The target is a bacterial 2-amino-4-hydroxy-6-hydroxymethyldihydropteridine diphosphokinase.

Target sequence: MYTYYISVGSNMGDKKGYIHSAFQSLQQHEAVSKVISSTLIETEPWGYTEQDTFVNGMWFCESTLEPHQMLGLIQCLEKGAGRKRLIHWGPRTLDLDIILAYDSQGAMLSLNDATLVVPHPHFWDRSFVLEPLYELLPTFTYKDMTINERLAQLSE

Starting nanobody, numbered sequentially along the chain: EVQLLESGGGEVQPGGSLRLSCAASGFTISSNTVHWYRQAPGKQREWVSTIFTGGRTRYASSVKGRFTISRDNAKNTLYLQMSSLRAEDTAVYYCAKLQREATDDDENYYWGQGTLVTVKP

Predicted starting complex, target first:
């Protein structure tokens, strides 16, 4: 039984609706159990002045799927929402990223291959990841810091 | 036992102001992420604002610049200062906190009973 923390985002169309539909699909998958979502927050778009605000959150789930299988599942969920994405440079219907993974013993996994890097290589630099992650995993520390300590650094 | 008790709702004219309170027990507001949500008649409950343990705040675009979330750690109380109120702000307002031991597949939060805000047309 693996544990996953999955970052979710959307900045196009029915943003919360896309996220909710994908969450229900994840929750109903036979290899996925206990699923918890953080609060979905609105964040400002980076680099685009004409894009809508982002909606961001974090999902916790337990699953018998190993990390590459979970990656395959979340990619399918993105493609289901992505049928409406016609502009690959602009707004995103649904973005899902595996941020952290744990094995059945509670040990954090470290993966670095051609298709999957866990912990996600940029998560520690992104407040829109760390804020919802903190709600689900408030005791998390990384590189000798708590999330709140890191968030304070990022806002300077 | 976690309990949340909202108060401060009422009727108000457009452009008016109200301050909502949420008294918390069973946990420490300053050590938790806490939220305001609202639900208008016939609509789904929607997120309004969040305050994180470090004091950072986030707002829904519909209320940003008009509403201010804050807390009084000594009273263990969450606040929502609402100004420039509009008819579309009419809703029952709830404070909320994540429930880590979910007891229902669809409910991952502790909710208060809510407090009604009515902005007269």
């Amino acid at each position: 039984m693996y544990t996953y923390y999955i970052s979710v985002g959307s900045n196009m169309g029915d943003k919360k609706g896309y996220i909710h539909s994908a969450f229900q699909s994840l929750q109903q998958h036979e290899a996925v159990s206990k699923v918890i979502s953080s609060t979905l927050i609105e964040t400002e778009p980076w680099g685009y002045t004409e894009q809508d605000t982002f909606v961001n959150g974090m999902w916790f789930c337990e699953s018998t799927l190993e990390p590459h299988q979970m990656l395959g599942l979340i990619q399918c969920l993105e493609k289901g929402a992505g049928r409406k994405r016609l502009i690959h440079w602009g707004p995103r219907t649904l973005d899902l990223d595996i941020i952290l993974a744990y094995d059945s013993q509670g040990a954090m996994l470290s993966l670095n291959d051609a298709t999957l890097v866990v912990p996600h290589p940029h998560f520690w630099d992104r407040s829109f990841v760390l804020e919802p992650l903190y709600e689900l995993l408030p005791t998390f520390t990384y590189k000798d810091m708590t999330i709140n300590e890191r968030l304070a650094q990022l806002s300077e | 036992e976690v309990q949340l008790l909202e108060s401060g709702g009422g009727e108000v004219q457009p452009g008016g102001s109200l301050r909502l309170s949420c008294a918390a027990s069973g946990f420490t507001i300053s050590s938790n992420t806490v939220h305001w949500y609202r639900q208008a008649p016939g609509k789904q409950r929607e997120w309004v604002s969040t305050i994180f343990t470090g004091g950072r705040t986030r707002y829904a675009s519909s209320v940003k610049g008009r509403f201010t979330i804050s807390r009084d750690n000594a009273k263990n109380t969450l606040y929502l200062q609402m100004s420039s109120l509009r008819a579309e702000d009419t809703a029952v307002y709830y404070c909320a906190k994540l429930q880590r031991e979910a007891t229902d597949d669809d409910e991952n939060y502790y909710w208060g009973q809510g407090t009604l805000v009515t902005v007269k047309p």

All structures and changes in binding described here were computed, and none was checked by experiment.

## Mutant 1: S31R + L98Q

Predicted affinity was far lower with S31R + L98Q than for the starting sequence. In CDR3, L98 had packed against target E135 and L136, whereas S31 in CDR1 only grazed target Y134. The mutant could not be placed reliably on the target. A polar glutamine may have spoiled the leucine's packing, although the bulky arginine could also have been responsible.

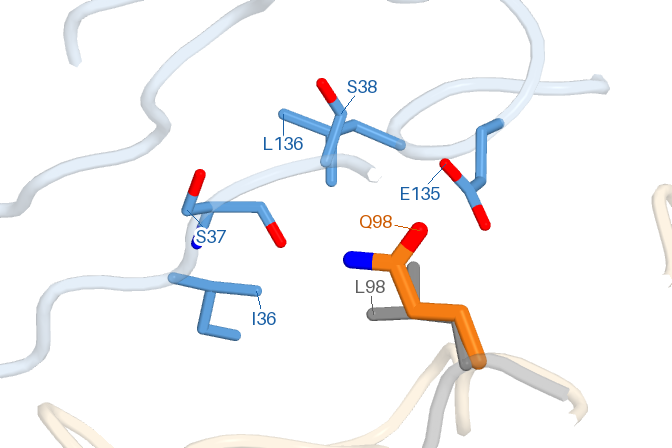
L98Q overlaid on the parent pose near target S38, E135 and L136, with the old side chain gray, the new one orange and target residues blue. Each close-up shows one of several predicted models, with close polar atoms joined by dashes; the description keeps to bonds found in a majority of the models.

## Mutant 2: F52Q + R100F

F52Q + R100F scored far below the parent sequence. F52 in CDR2 had rested on target E131, while R100 in CDR3 had packed against target L136 and hydrogen-bonded to its backbone. No dependable complex emerged. Glutamine lacks the broad face of a ring and a phenylalanine side chain cannot donate that hydrogen bond, so either loss could have mattered.

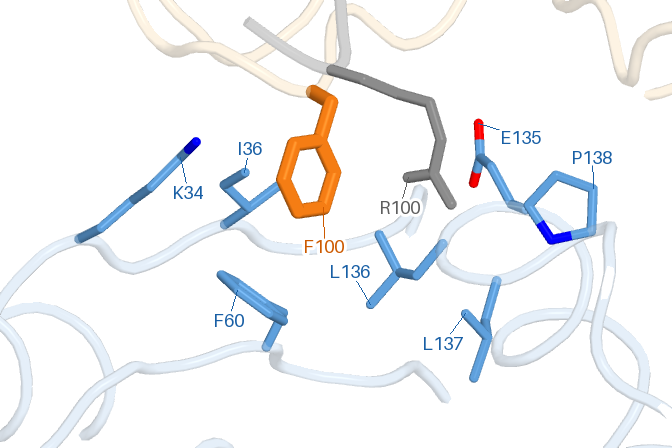
R100F overlaid on the parent pose beside target E135, L136 and P138.

## Mutant 3: R58T + Y59N

The CDR2 pair R58T + Y59N sharply reduced predicted binding. R58 had formed a salt bridge with target E131, and Y59 had only brushed target E42. The mutant's placement was uncertain, but a short, neutral threonine cannot keep an ion pair, which made R58T the likelier cause.

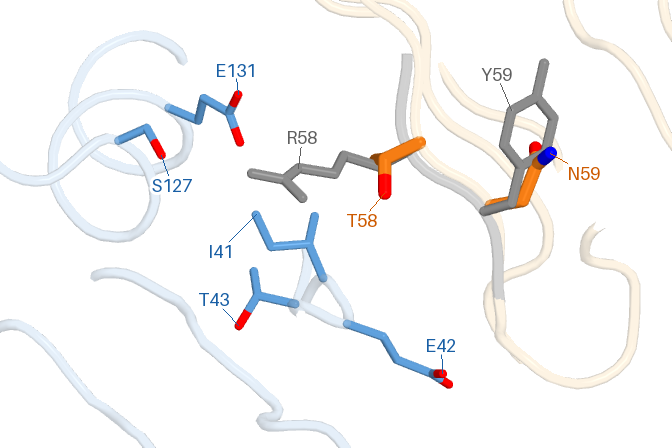
R58T + Y59N overlaid on the parent pose near target E42, T43, S127 and E131.

## Mutant 4: F52A + Y59K

With F52A + Y59K, predicted affinity was again much lower. Alanine removed the ring that had lain against target E131, and lysine put a charge where Y59 had skimmed target E42. There was no trustworthy pose to inspect. The result fitted a need for bulk at binder position 52, though Y59 might also have been supporting the nanobody's own fold.

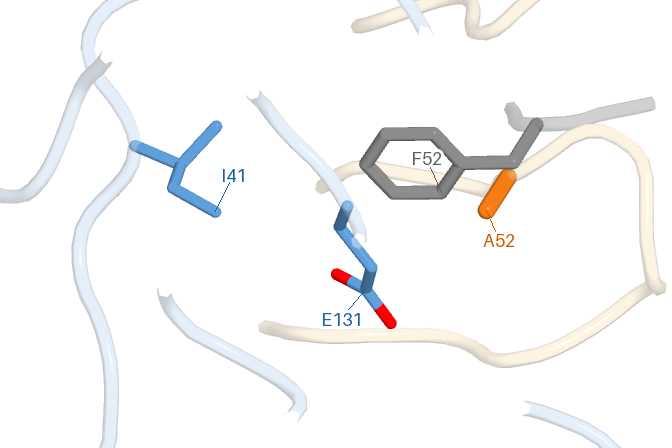
F52A beside target I41 and E131.

## Mutant 5: H35T + Y109H

The H35T + Y109H mutant scored far below the parent sequence. Both original residues had converged on target T39: H35 in CDR1 packed against it and hydrogen-bonded to it and to target E135, while Y109 in CDR3 bonded to its side chain and backbone. Shortening both probably disrupted this polar network, but without a reliable model their effects could not be separated.

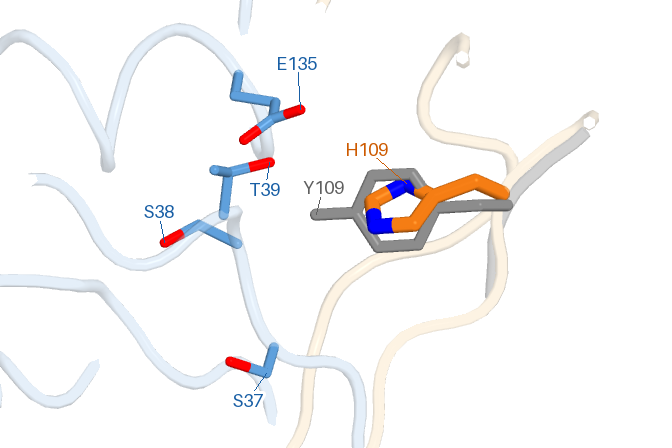
Y109H overlaid on the parent pose near target S37, S38, T39 and E135.

## Mutant 6: F52W + D105F

F52W + D105F greatly improved predicted binding, and this mutant became the parent sequence. Where F52 had packed only against target E131, W52 also reached I41 and Y134 and hydrogen-bonded to the E131 backbone, as the larger indole and its NH group allow.

In CDR3, D105 had scarcely met target Q27, but F105 lay against target I19, H20, F23 and S37, a partly hydrophobic patch better suited to a ring than to a carboxylate. Binder R58 added packing on target E131 and binder N108 bonded to the target S37 backbone, while binder T53 lost its packing on target Y134. Both mutations plausibly contributed.

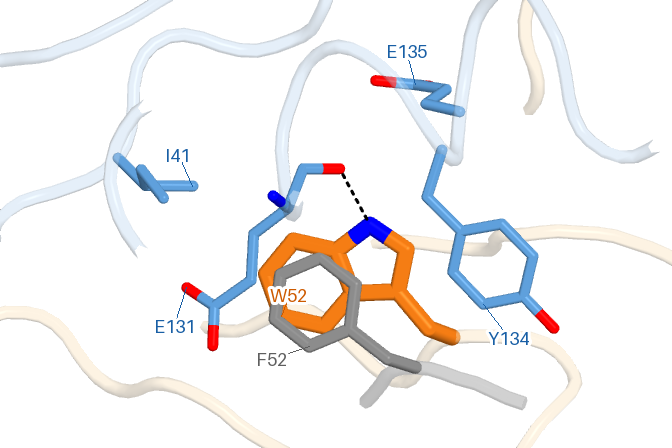
F52W among target I41, E131, Y134 and E135.

## Mutant 7: T33V

Predicted affinity was higher with T33V alone, and the mutation was carried forward. In CDR1, threonine had packed against target E135; valine kept that contact and added Y134. Exchanging a hydroxyl for a methyl preserves the branched shape and probably gave the tyrosine ring a more suitable neighbor. Nearby, binder T53 regained its packing on target Y134 and made a hydrogen bond to target N148.

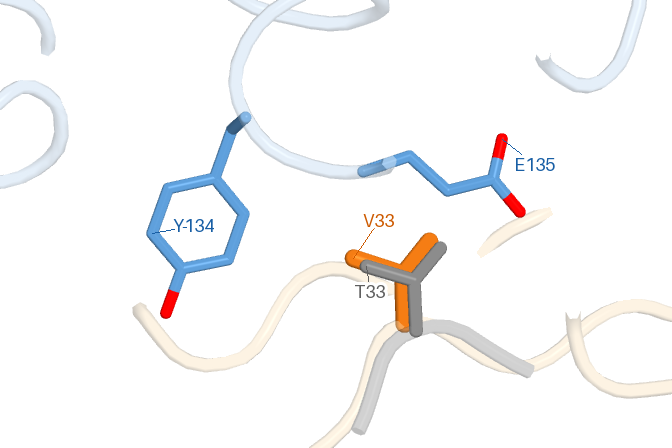
T33V next to target Y134 and E135.

## Mutant 8: Y109Q

Y109Q reduced predicted binding relative to the new parent sequence. The tyrosine had packed against target T39 and hydrogen-bonded to its side chain and to the backbones of S38 and T39. Glutamine retained only the side-chain bond, suggesting that one polar contact could not replace everything the ring supplied. Shifts elsewhere, including a new bond from binder R58 to target S127, did not make up the difference.

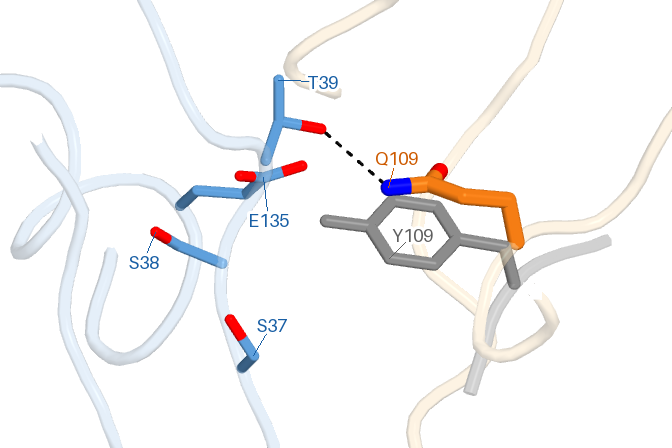
Y109Q beside target S37, S38, T39 and E135.

## Mutant 9: V33N + W52S

Combining V33N + W52S gave a far lower predicted affinity. V33 and W52 had both lain against target Y134, and between them also covered target I41, E131 and E135. Two small polar residues presumably left this surface poorly covered, and the mutant found no convincing position on the target.

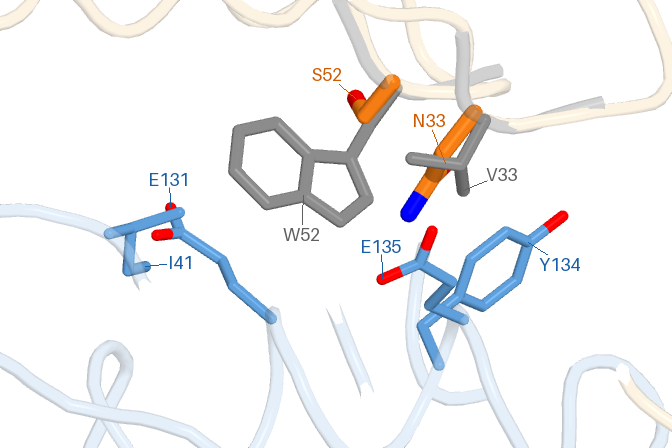
V33N + W52S overlaid on the parent pose near target I41, E131, Y134 and E135.

## Mutant 10: T50F + R56M

In CDR2, T50F + R56M scored far below the parent sequence. R56 had made a salt bridge to target E131, packed against L151 and hydrogen-bonded to S155; methionine could imitate only the packing. T50 had lightly touched target T39 and I41, where a phenyl ring may not fit. The pose was too uncertain to distinguish lost charge from crowding.

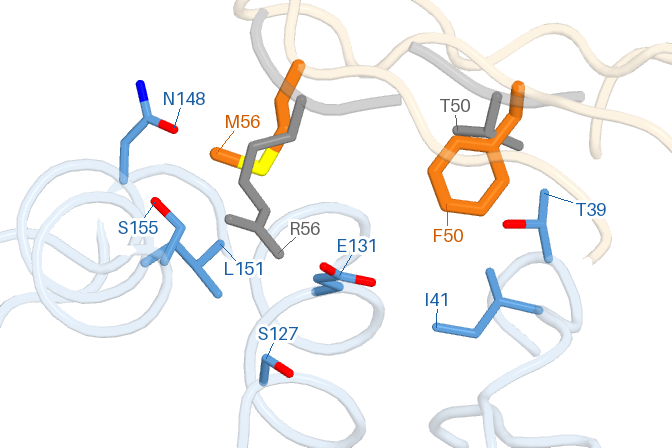
T50F + R56M with target T39, I41, E131, L151 and S155.

## Mutant 11: V33N + N108L

Predicted binding was strongly reduced by V33N + N108L. Asparagine put a polar amide where valine had met target Y134 and E135. In CDR3, N108 had packed against target I36 and bonded to the S37 backbone, a bond that a leucine side chain cannot make. No reliable pose resulted. Both mutants carrying V33N had fared badly, but neither tested it alone.

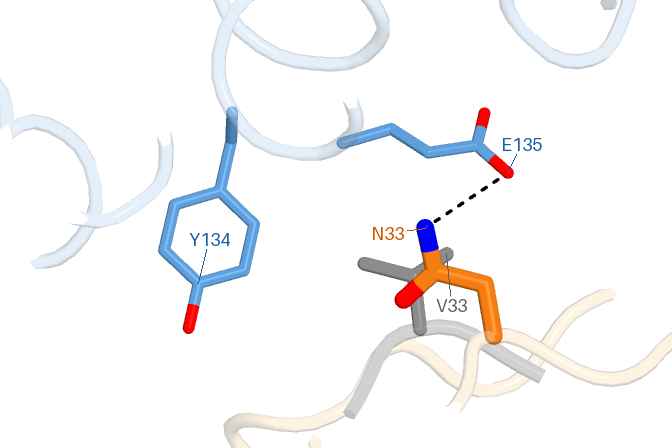
V33N beside target Y134 and E135.

## Mutant 12: T53L + G54E

The adjacent CDR2 mutations T53L + G54E lowered predicted affinity. Leucine still packed against target Y134 but gave up threonine's hydrogen bonds to Y134 and N148. E54 packed against target N148, which glycine had hardly reached, and binder V33 lost its packing on target Y134. The added bulk seemed a poor exchange for those contacts, and replacing glycine may also have strained the loop.

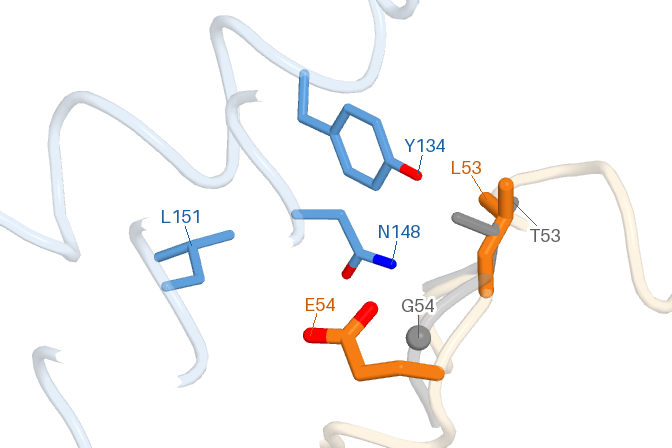
T53L + G54E near target Y134, N148 and L151.

## Mutant 13: T50V + F105L

T50V + F105L scored far below the parent sequence. In the parent's model, T50 only grazed target T39 and I41, and F105 now made just glancing contact with target F23 and Q27. The mutant could not be positioned with confidence, and those light contacts did not explain so large a drop.

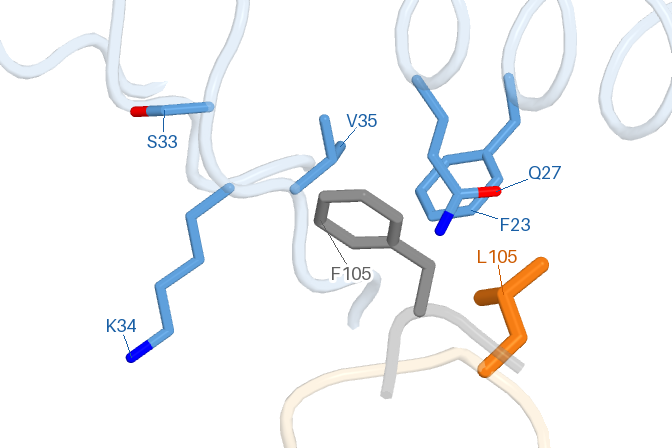
F105L near target F23, Q27, K34 and V35.

## Mutant 14: W52F + R100G

Predicted affinity was much lower for W52F + R100G. Back at phenylalanine, position 52 kept its packing on target E131 but lost I41, Y134 and the backbone hydrogen bond. R100 had bonded to the target E135 backbone, whereas glycine merely brushed target K34 and I36. Binder R58 also lost packing on target I41 and T43. This supported the case for tryptophan, although removing the arginine could have accounted for much of the loss.

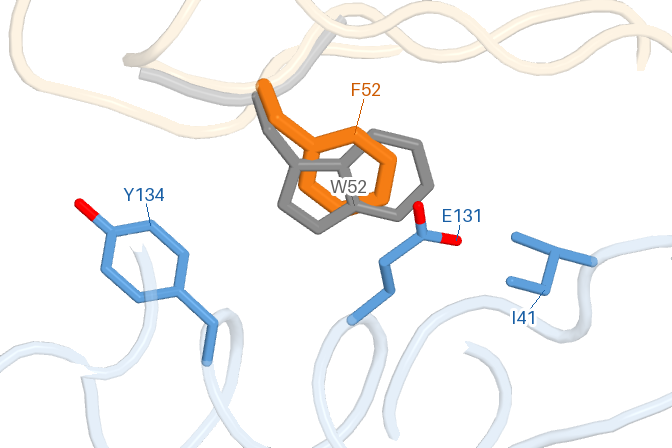
W52F with target I41, E131 and Y134.

## Mutant 15: Q99N + Y109H

The CDR3 pair Q99N + Y109H improved predicted binding and was kept. Position 99 had no persistent target contact before or after, so any effect there was probably indirect. H109 lost tyrosine's backbone bonds but, unlike glutamine, retained both the hydrogen bond to target T39 and the packing against it.

Binder R58, L98 and F105 gained contacts with target S127, S38 and I19, respectively, while binder R58, L98 and N108 lost those with target I41, L136 and I36. The loop may have settled more favorably, though neither mutation could be credited alone. Since histidine was tolerated here, H35T became the stronger suspect in mutant 5, allowing for the different background.

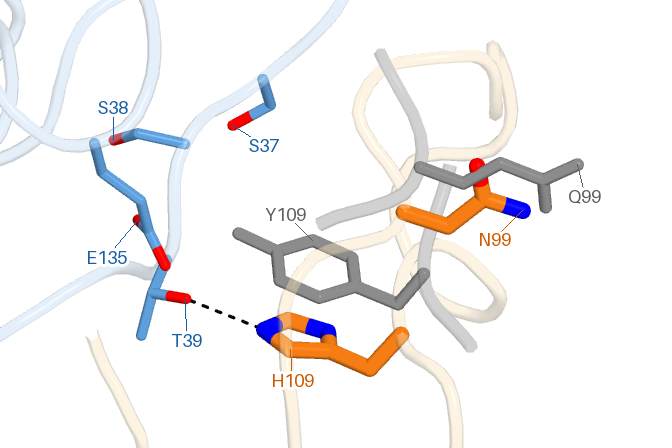
Q99N + Y109H near target S37, S38, T39 and E135.

## What the target wants from a binder

Mutant 15 ranked highest in the series. Carrying T33V + F52W + Q99N + D105F + Y109H, it scored far above the start and had a confidently predicted interface.

Final sequence: EVQLLESGGGEVQPGGSLRLSCAASGFTISSNVVHWYRQAPGKQREWVSTIWTGGRTRYASSVKGRFTISRDNAKNTLYLQMSSLRAEDTAVYYCAKLNREATDFDENHYWGQGTLVTVKP

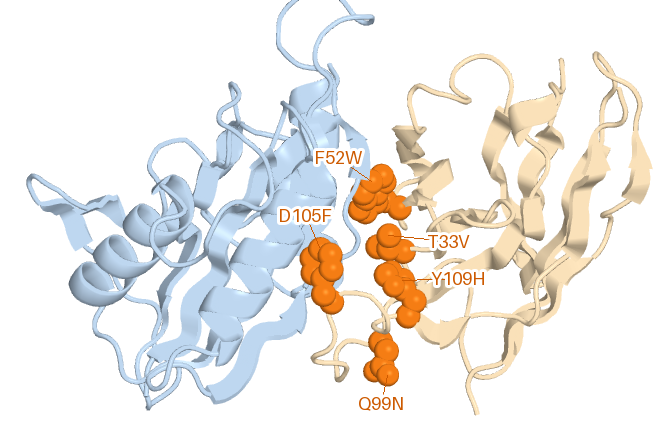
The whole final complex, with the target pale blue, the binder pale orange and side chains that differ from the start as orange spheres.

The predictions favored close packing around target E131, Y134 and E135, supplied by a tryptophan at binder position 52, a small nonpolar valine at 33 and a hydrogen-bonding threonine at 53. They also favored keeping the binder's arginines: in the final model, R58 paired with target E131, R56 lay against target L151 and R100 bonded to the target backbone.

Around target S37 to T39, the preferred side chains offered hydrogen bonds, with binder H35 and a polar ring at 109 engaging T39, and binder N108 holding the S37 backbone. A phenylalanine at binder position 105 appeared to suit the target helix bearing I19, H20 and F23, although its contacts varied between models.

The predictions argued against small or polar residues at binder position 52, asparagine at 33, glutamine at 98 or 109, and trading salt bridges or hydrogen bonds for plain hydrophobic bulk. Both mutants that replaced T50 also scored poorly. Only T33V and Y109Q were tested singly, so the other preferences remain inferences from paired mutations.